# A nanobody against a tick MADF domain-containing protein

Target, a MADF domain-containing protein from Rhipicephalinae (possibly one domain of it): MDVEAFLEEVRLYPFLYDKTLPNYKDKEEKMNRWDLIGVLFGLTGMQAMLKFKNVRDRWMKIVSGVESSTRSGAPGNAGKIKWPLFAIIDNILRRTPHYAEK

Starting binder, a 123-residue nanobody: QVQLQESGGGLVQAGGSLRVSCAASGRGSSNYNIAWFRQAPGKEREFLAAMLLSGRASYGDSVRGRFTISRDYAKNSVDLQLDGLRPEDTAVYYCAAVDPFSGGSASDLLKYWGQGTQVTVSS

Computed backbone of the complex, before any changes:
């Protein structure tokens, strides 16, 4: 599966991960959107949601410093991170105005 | 509203190739993600590939490396090139438009289907 294409598709629906948006608490609308994304990648909505969660969780560990024991993708210096998805997921979660609050 | 028509199916020998096309028409027809599926007798409909509005492609595991999805802007179609065909690829091939604005269940998301095109691969 092209995980970069998957993440770009999730980016189209920021209410799936941005707590400040009105639809963030709408469980039915979020699951419907995960179903939509899943269809495009041959996944169920649950599988799509779990895929994103796994990428986000690793990103959170890297930016918090918890994953300092891994050489490829370890934080500390942005130029030393070797996880190929880091730039994409970091752009999605850190650079958006709603996520930049911390 | 959006209408989809598959074409390009037929009878082909094992190892051969076919190109199936999904022509889209109607209001806003260029604004949908298009996905290809197939359904063999007695089996569930199987995801093959999707052409995303971004221009990127997604492939099912069973067809990765053998099938290629592409957009033909002149025809307003999404085509699936079927290479290295085997008898087990025999099925009705369907395209579907995935409505990004549907608020409903998965069945509502795949509301617009073509009628299908038969691909038959002889040994």
């Amino acid at each position: 599966m092209d995980v970069e294409a998957f993440l770009e598709e999730v980016r189209l629906y920021p209410f799936l991960y941005d707590k400040t948006l009105p639809n963030y608490k709408d469980k039915e609308e979020k699951m419907n959107r995960w179903d939509l994304i899943g269809v495009l990648f041959g996944l169920t909505g649950m599988q799509a949601m779990l895929k994103f969660k796994n990428v986000r969780d690793r990103w959170m560990k890297i930016v918090s410093g918890v994953e300092s024991s891994t050489r490829s993708g370890a934080p500390g210096n942005a130029g030393k991170i070797k996880w190929p998805l880091f730039a994409i997921i970091d752009n999605i979660l850190r650079r958006t105005p709603h996520y930049a609050e911390k | 509203q959006v209408q989809l028509q598959e074409s390009g199916g037929g009878l082909v020998q094992a190892g051969g190739s076919l190109r199936v096309s999904c022509a889209a028409s109607g209001r806003g027809s260029s604004n949908y993600n298009i996905a290809w599926f197939r359904q063999a007798p007695g089996k569930e409909r199987e995801f093959l590939a999707a052409m995303l509005l971004s221009g990127r492609a997604s492939y099912g595991d069973s067809v990765r490396g053998r099938f290629t999805i592409s957009r033909d802007y002149a025809k307003n179609s999404v085509d699936l090139q079927l290479d290295g065909l085997r008898p087990e690829d025999t099925a009705v091939y369907y395209c579907a438009a995935v409505d990004p604005f549907s608020g409903g269940s998965a069945s509502d998301l795949l509301k617009y289907w073509g009628q299908g095109t038969q691909v038959t691969v002889s040994s």

The site was largely helical. Target Leu40 and Phe41 lay against the binder's framework and CDR2, target Asp2 and Glu4 paired with a CDR2 arginine, and the target stretch from Asn32 to Val39 met CDR3. Numbering runs sequentially along each chain and follows no antibody scheme.

All structures and binding outcomes were computer predictions, not measurements. Each candidate was compared with the parent sequence, the best design up to that point.

## CDR1 and the CDR3 edge

The first candidate carried I34P, at a CDR1 isoleucine with no lasting target contact. With I34P installed, the nanobody was predicted to be a far superior binder, and it became the parent sequence. Pro34 made no stable contact either, but binder Leu53 and Ser54 gained backbone hydrogen bonds to target Glu9, which also bonded to the Ser54 side chain. Binder Ser102 lost its backbone bond to target Arg33. Proline restricts the backbone, so it may have helped indirectly by positioning the neighbouring CDR2.

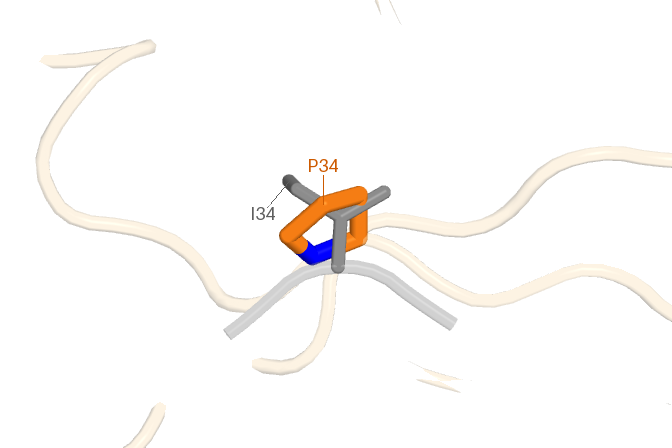
I34P is shown with the old side chain gray and the new one orange; target residues, blue in close-ups, were too distant to draw. In every panel, a dashed line is a polar contact in that particular model; the text counts only contacts that most of the models share.

P100K and G104A came together in CDR3. Binder Pro100 had rested on target Leu36 with a backbone hydrogen bond to Arg33, while binder Gly104 grazed target Asn32 and Asp35. With both made, binding was expected to be comparable, and the parent sequence stayed. Lys100 only brushed Leu36, and Ala104 only Asn32, suggesting that the proline's contacts were dispensable.

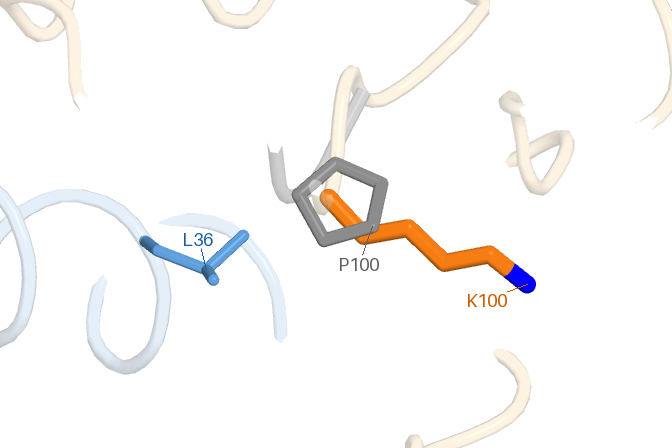
P100K is shown beside target Leu36.

G104I alone replaced that same glycine near target Asn32 and Asp35. The substitution compromised predicted affinity and was dropped. Ile104 merely skimmed Asn32, so the contacts explained little. A bulky, branched residue may have suited the loop less well than glycine or alanine.

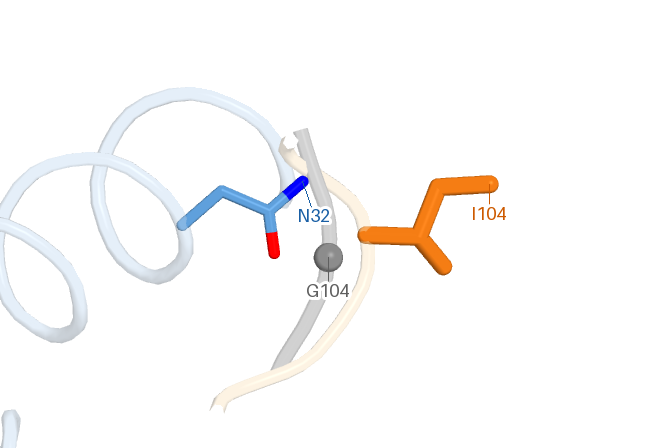
G104I is shown beside target Asn32.

The next candidate combined A106P and L110K. Binder Ala106 had lightly touched target Asp35 and Val39, and binder Leu110 had leaned on Val39. This pair was modelled to bind far more loosely and was discarded. Pro106 settled against target Asn32, Lys110 held no contact, and binder Lys111 now met Val39. The CDR2 hydrogen bonds to target Glu9 also vanished. Either stiffening the loop or charging a hydrophobic contact could have shifted the binder.

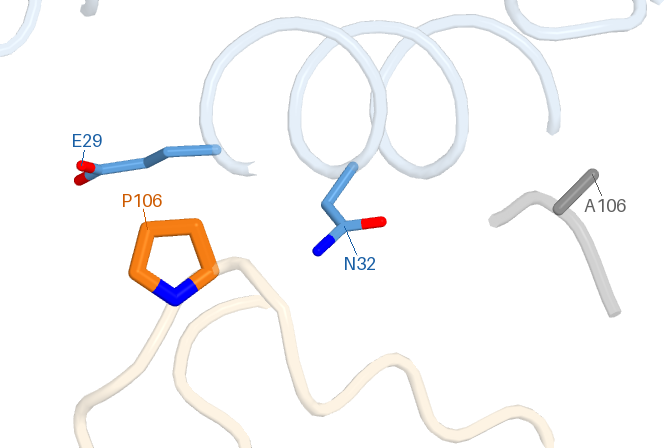
A106P is shown with target Glu29 and Asn32, the old binder laid onto the new pose.

## The rim around target Asp2 and Val39

R56L removed a CDR2 arginine that formed a salt bridge with target Asp2 and lay against Glu4 and Ala5. The computed binding call was essentially no change, so the parent sequence stood. Leu56 rested on target Ala5 and Glu8. The salt bridge may have been worth little, as is common near solvent, or the new packing may have offset its loss.

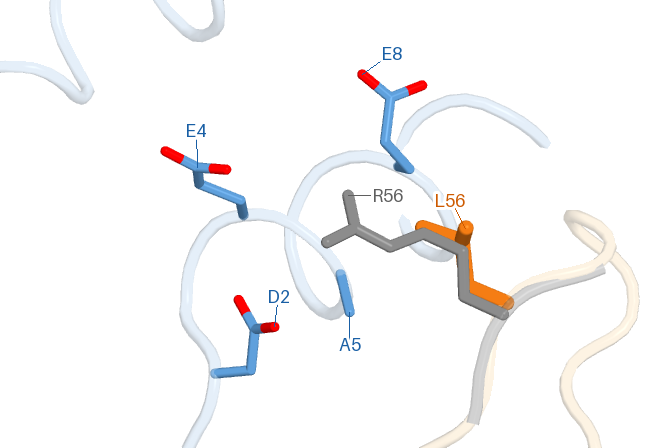
R56L is shown with target Asp2, Glu4, Ala5 and Glu8.

A106F enlarged the CDR3 alanine that grazed target Asp35 and Val39. When it was applied, predicted binding stayed flat, and it was not kept. Phe106 made fuller contact with Val39, but extra hydrophobic surface there apparently brought no net benefit.

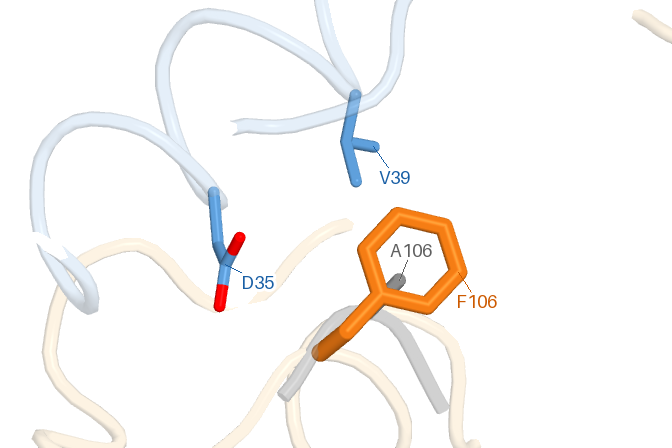
A106F is shown with target Asp35 and Val39.

R56F placed an aromatic ring where the binder's arginine had met target Asp2, Glu4 and Ala5. With R56F installed, the candidate was predicted to be an equivalent binder and was set aside. Phe56 lay across target Glu4, Ala5 and Glu8, and binder Ser54 gained packing against target Glu9. Again, a positive charge seemed optional here.

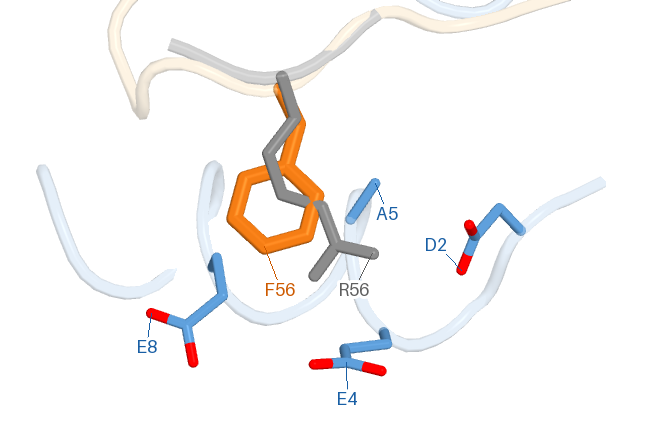
R56F is shown with target Asp2, Glu4, Ala5 and Glu8.

## Around target Leu40, Phe41 and Glu9

S58K was paired with G103T. In CDR2, Ser58 had hydrogen-bonded to the backbone of target Leu40 and touched Phe41; in CDR3, Gly103 had made a backbone hydrogen bond to target Asn32. With both made, binding was expected to be far poorer, and neither was retained. No reliable pose emerged, so new contacts could not be read. Lysine may have been too long for the serine's place, although this pair could not assign the blame.

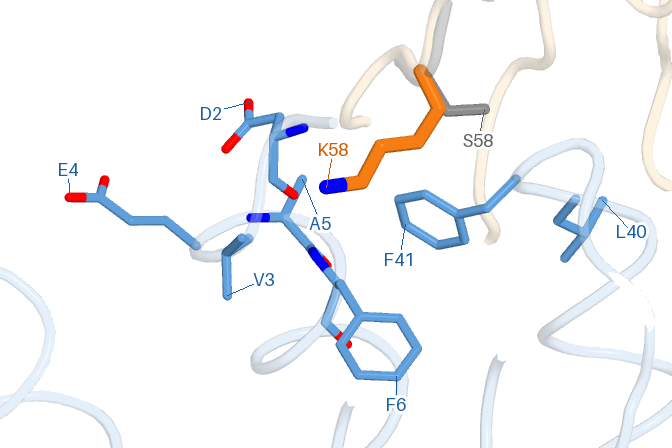
S58K is shown laid onto the earlier design's pose, with target Asp2 through Phe6, Leu40 and Phe41.

S54V and R56K both altered CDR2. Ser54 had touched target Glu8 and bonded to Glu9 through backbone and side chain, while Arg56 had paired with target Asp2. The substitutions spared predicted affinity, leaving the parent sequence in place. Val54 kept the backbone bond and nestled against target Glu8, Glu9 and Leu12. Lys56 scarcely reached target Ala5, and binder Leu109 lost contact with target Val39. The serine hydroxyl thus looked replaceable, perhaps because the backbone bond survived.

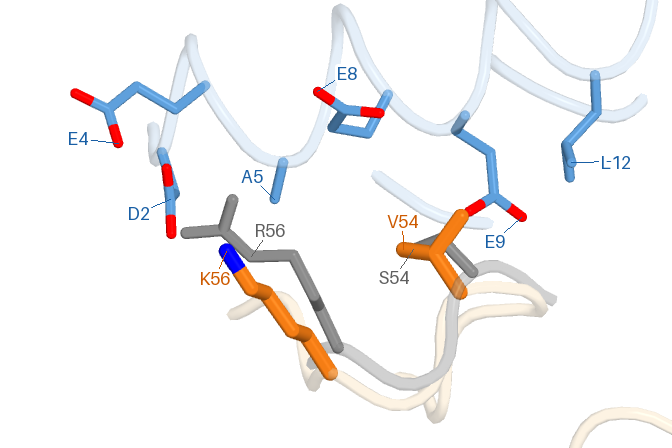
S54V and R56K are shown with target Asp2, Glu4, Ala5, Glu8, Glu9 and Leu12.

S58L changed only the binder serine that bonded to target Leu40's backbone beside Phe41. This candidate was modelled to bind far more loosely and was dropped. Its placement on the target was uncertain. Leucine is larger and has no hydroxyl, so crowding, a lost hydrogen bond or both were plausible causes, consistent with the earlier lysine result.

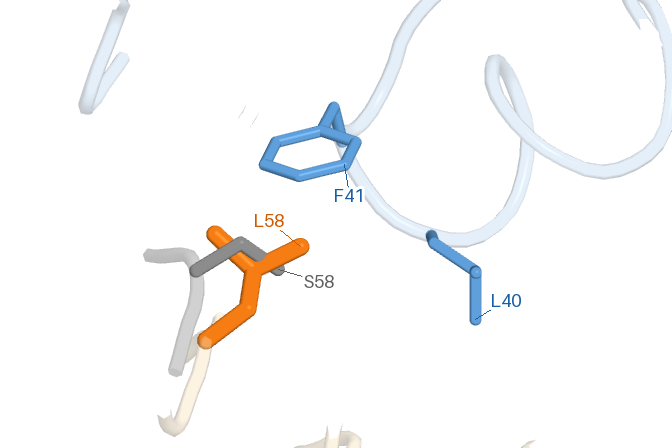
S58L is shown with target Leu40 and Phe41.

V98A shortened a CDR3 valine seated on target Val39 and Leu40. The computed binding call was a large loss, and valine stayed. Ala98 only just reached those residues, probably leaving the hydrophobic centre underfilled.

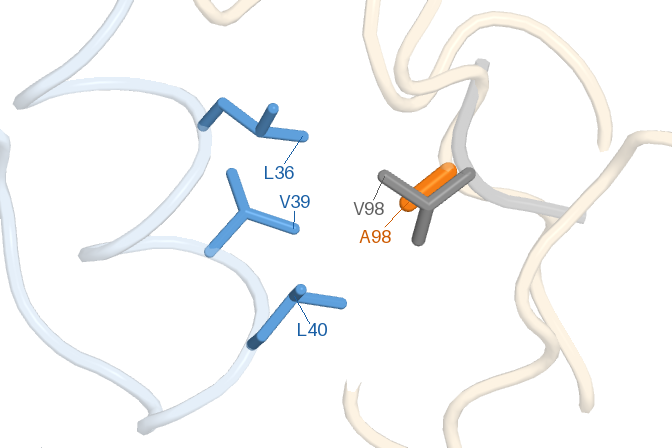
V98A is shown with target Leu36, Val39 and Leu40.

P100V and G104A revisited the binder proline that met target Arg33 and Leu36, and the glycine near Asn32 and Asp35. When they were applied, predicted binding stayed level, and neither was carried forward. Val100 retained the Leu36 packing without the Arg33 bond, and Ala104 brushed Asn32. Binder Ala106 gained contact with target Asp35, while binder Asn33 lost contact with target Leu40. This part of CDR3 appeared to absorb modest changes.

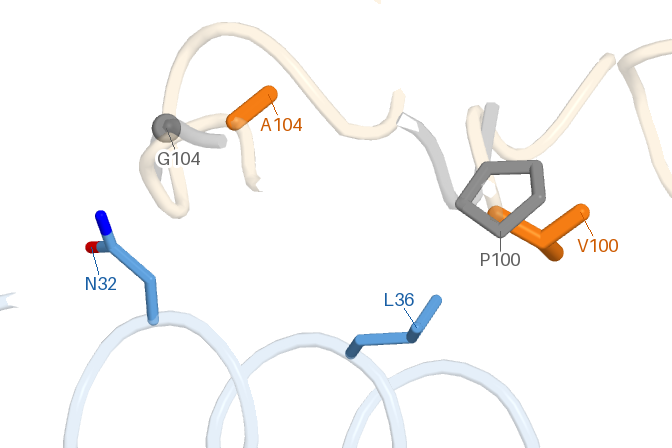
P100V and G104A are shown with target Asn32 and Leu36.

L52R put a charge where a CDR2 leucine had pressed against target Glu9, Leu40 and Phe41. With L52R installed, the candidate was predicted to be a far inferior binder and was discarded. Arg52 kept those neighbours, adding a salt bridge to Glu9 and a hydrogen bond to target Ala5's backbone. However, binder Leu53 and Ser54 lost their bonds to Glu9. Arginine may have competed for that glutamate while bringing charge into a hydrophobic patch, a reminder that new contacts can cost existing ones.

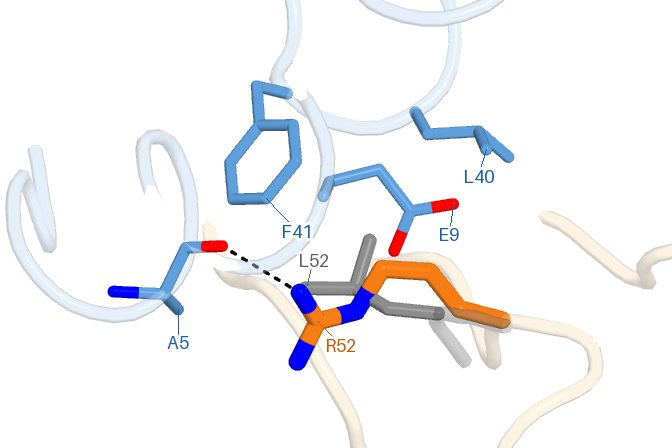
L52R is shown with target Ala5, Glu9, Leu40 and Phe41.

V98L came with S105D in CDR3. Val98 had sat on target Val39 and Leu40, and Ser105 had grazed target Asp35. With both made, binding was expected to be far poorer, so the parent sequence stood. Leu98 kept the valine's contacts and added target Leu36, while Asp105 held none. Leucine may have overfilled the space, or Asp35 may have repelled the new aspartate; the two effects were not separated.

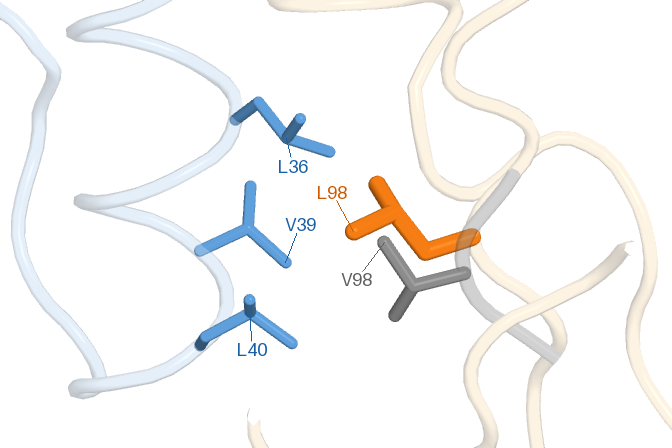
V98L is shown with target Leu36, Val39 and Leu40.

S54P and S58F replaced the CDR2 serines that bonded to target Glu9 and the Leu40 backbone, respectively. The substitutions severely compromised predicted affinity and were dropped. The complex could not be modelled with confidence. Proline lacks the backbone NH that could donate a bond to Glu9, but given S58L, the bulky Phe58 might have been enough to cause the loss.

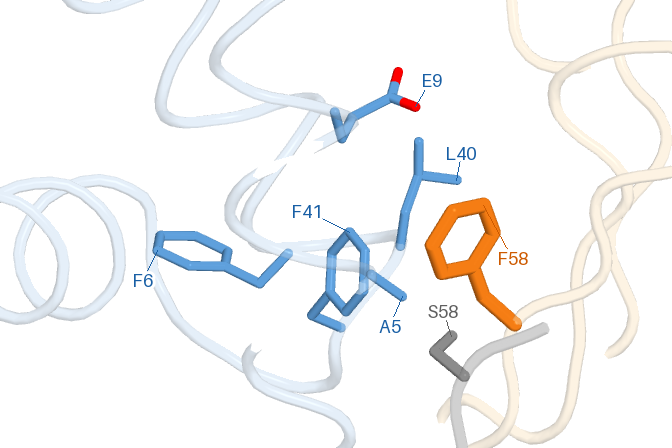
S58F is shown with target Ala5, Phe6, Glu9, Leu40 and Phe41.

A50L enlarged a CDR2 alanine lying against target Leu40. This candidate was modelled to bind far more loosely, and alanine stayed. There was no dependable pose to inspect, but the likely explanation was that the larger side chain took up room that Leu40 needed.

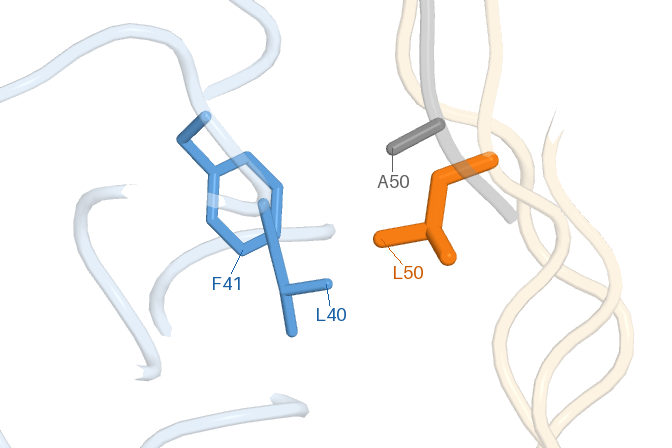
A50L is shown with target Leu40 and Phe41.

N33L was combined with L53M. In CDR1, Asn33 had touched target Leu40; in CDR2, Leu53 had rested on target Tyr13 and bonded through its backbone to Glu9. The computed binding call was a gain, and this candidate became the parent sequence. Leu33 still met Leu40, while Met53 kept the Glu9 bond but lost the Tyr13 contact. A nonpolar partner plausibly suited Leu40 better than an amide, although neither substitution was tested alone.

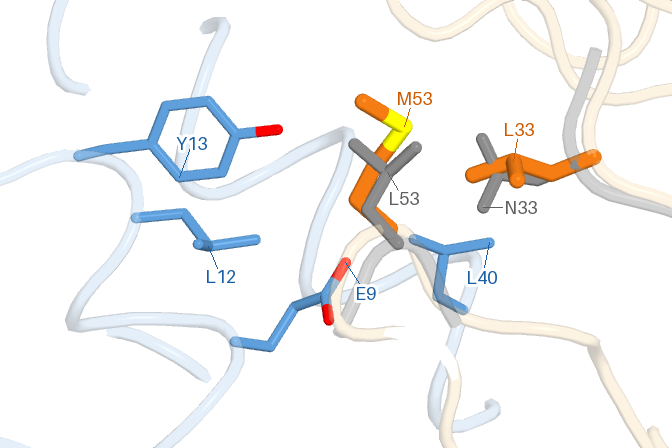
L53M and N33L are shown with target Glu9, Leu12, Tyr13 and Leu40.

## CDR3 beside target Asn32

G103V and S107E changed the binder glycine whose backbone bonded to target Asn32, and a serine with no lasting contact. When they were applied, predicted binding stayed flat, and the parent sequence was kept. Val103 lay against Asn32 without the hydrogen bond, and Glu107 made no stable contact. That bond may have been minor, or packing may have replaced it.

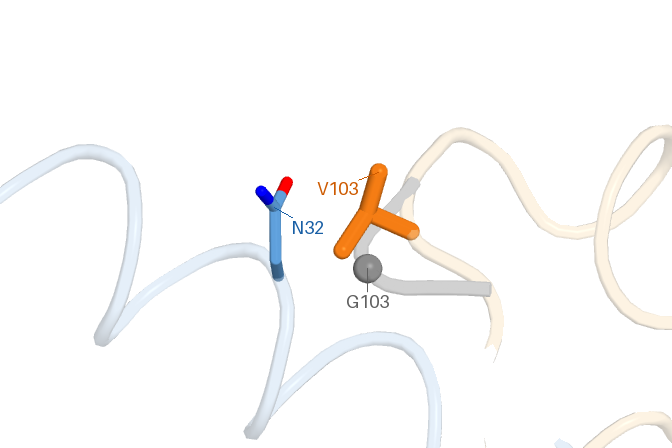
G103V is shown beside target Asn32.

## The interface as a whole

The best design carried N33L, I34P and L53M. It had a confidently modelled interface and was predicted to bind far better than the starting nanobody.

Final sequence: QVQLQESGGGLVQAGGSLRVSCAASGRGSSNYLPAWFRQAPGKEREFLAAMLMSGRASYGDSVRGRFTISRDYAKNSVDLQLDGLRPEDTAVYYCAAVDPFSGGSASDLLKYWGQGTQVTVSS

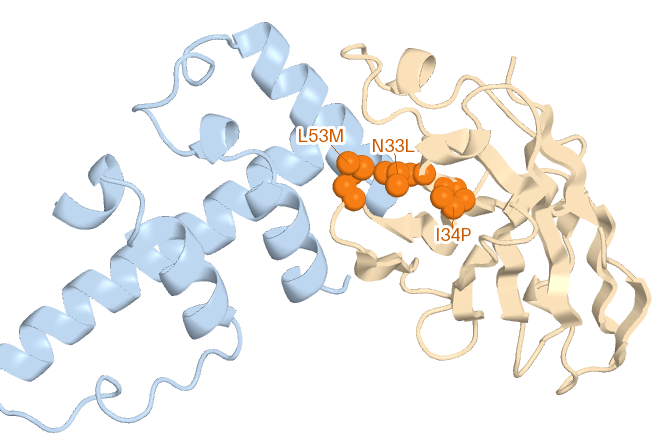
The final complex is shown with the target pale blue, the binder pale orange and the side chains that differ from the start as orange spheres.

The predictions favored a close hydrophobic fit around target Val39, Leu40 and Phe41, supplied by binder Leu33, Phe47, Ala50, Leu52, Val98, Leu109 and Leu110. Size and polarity both appeared to matter: a small residue at binder position 50, a nonpolar one at 52, valine at 98, and a small hydrogen-bond donor at 58. They also favored CDR2 backbone bonds to target Glu9, which appeared with binder Pro34, and the pairing of binder Leu33 with Met53.

Binder positions 56 and 100 tolerated varied side chains without predicted gain, as did 106 with phenylalanine. The predictions argued against bulk at binder positions 50, 58 and 104, arginine at 52 and alanine at 98. Less certainly, because they were tried only in pairs, they also disfavored proline at 54 or 106, leucine at 98, aspartate at 105 and lysine at 110.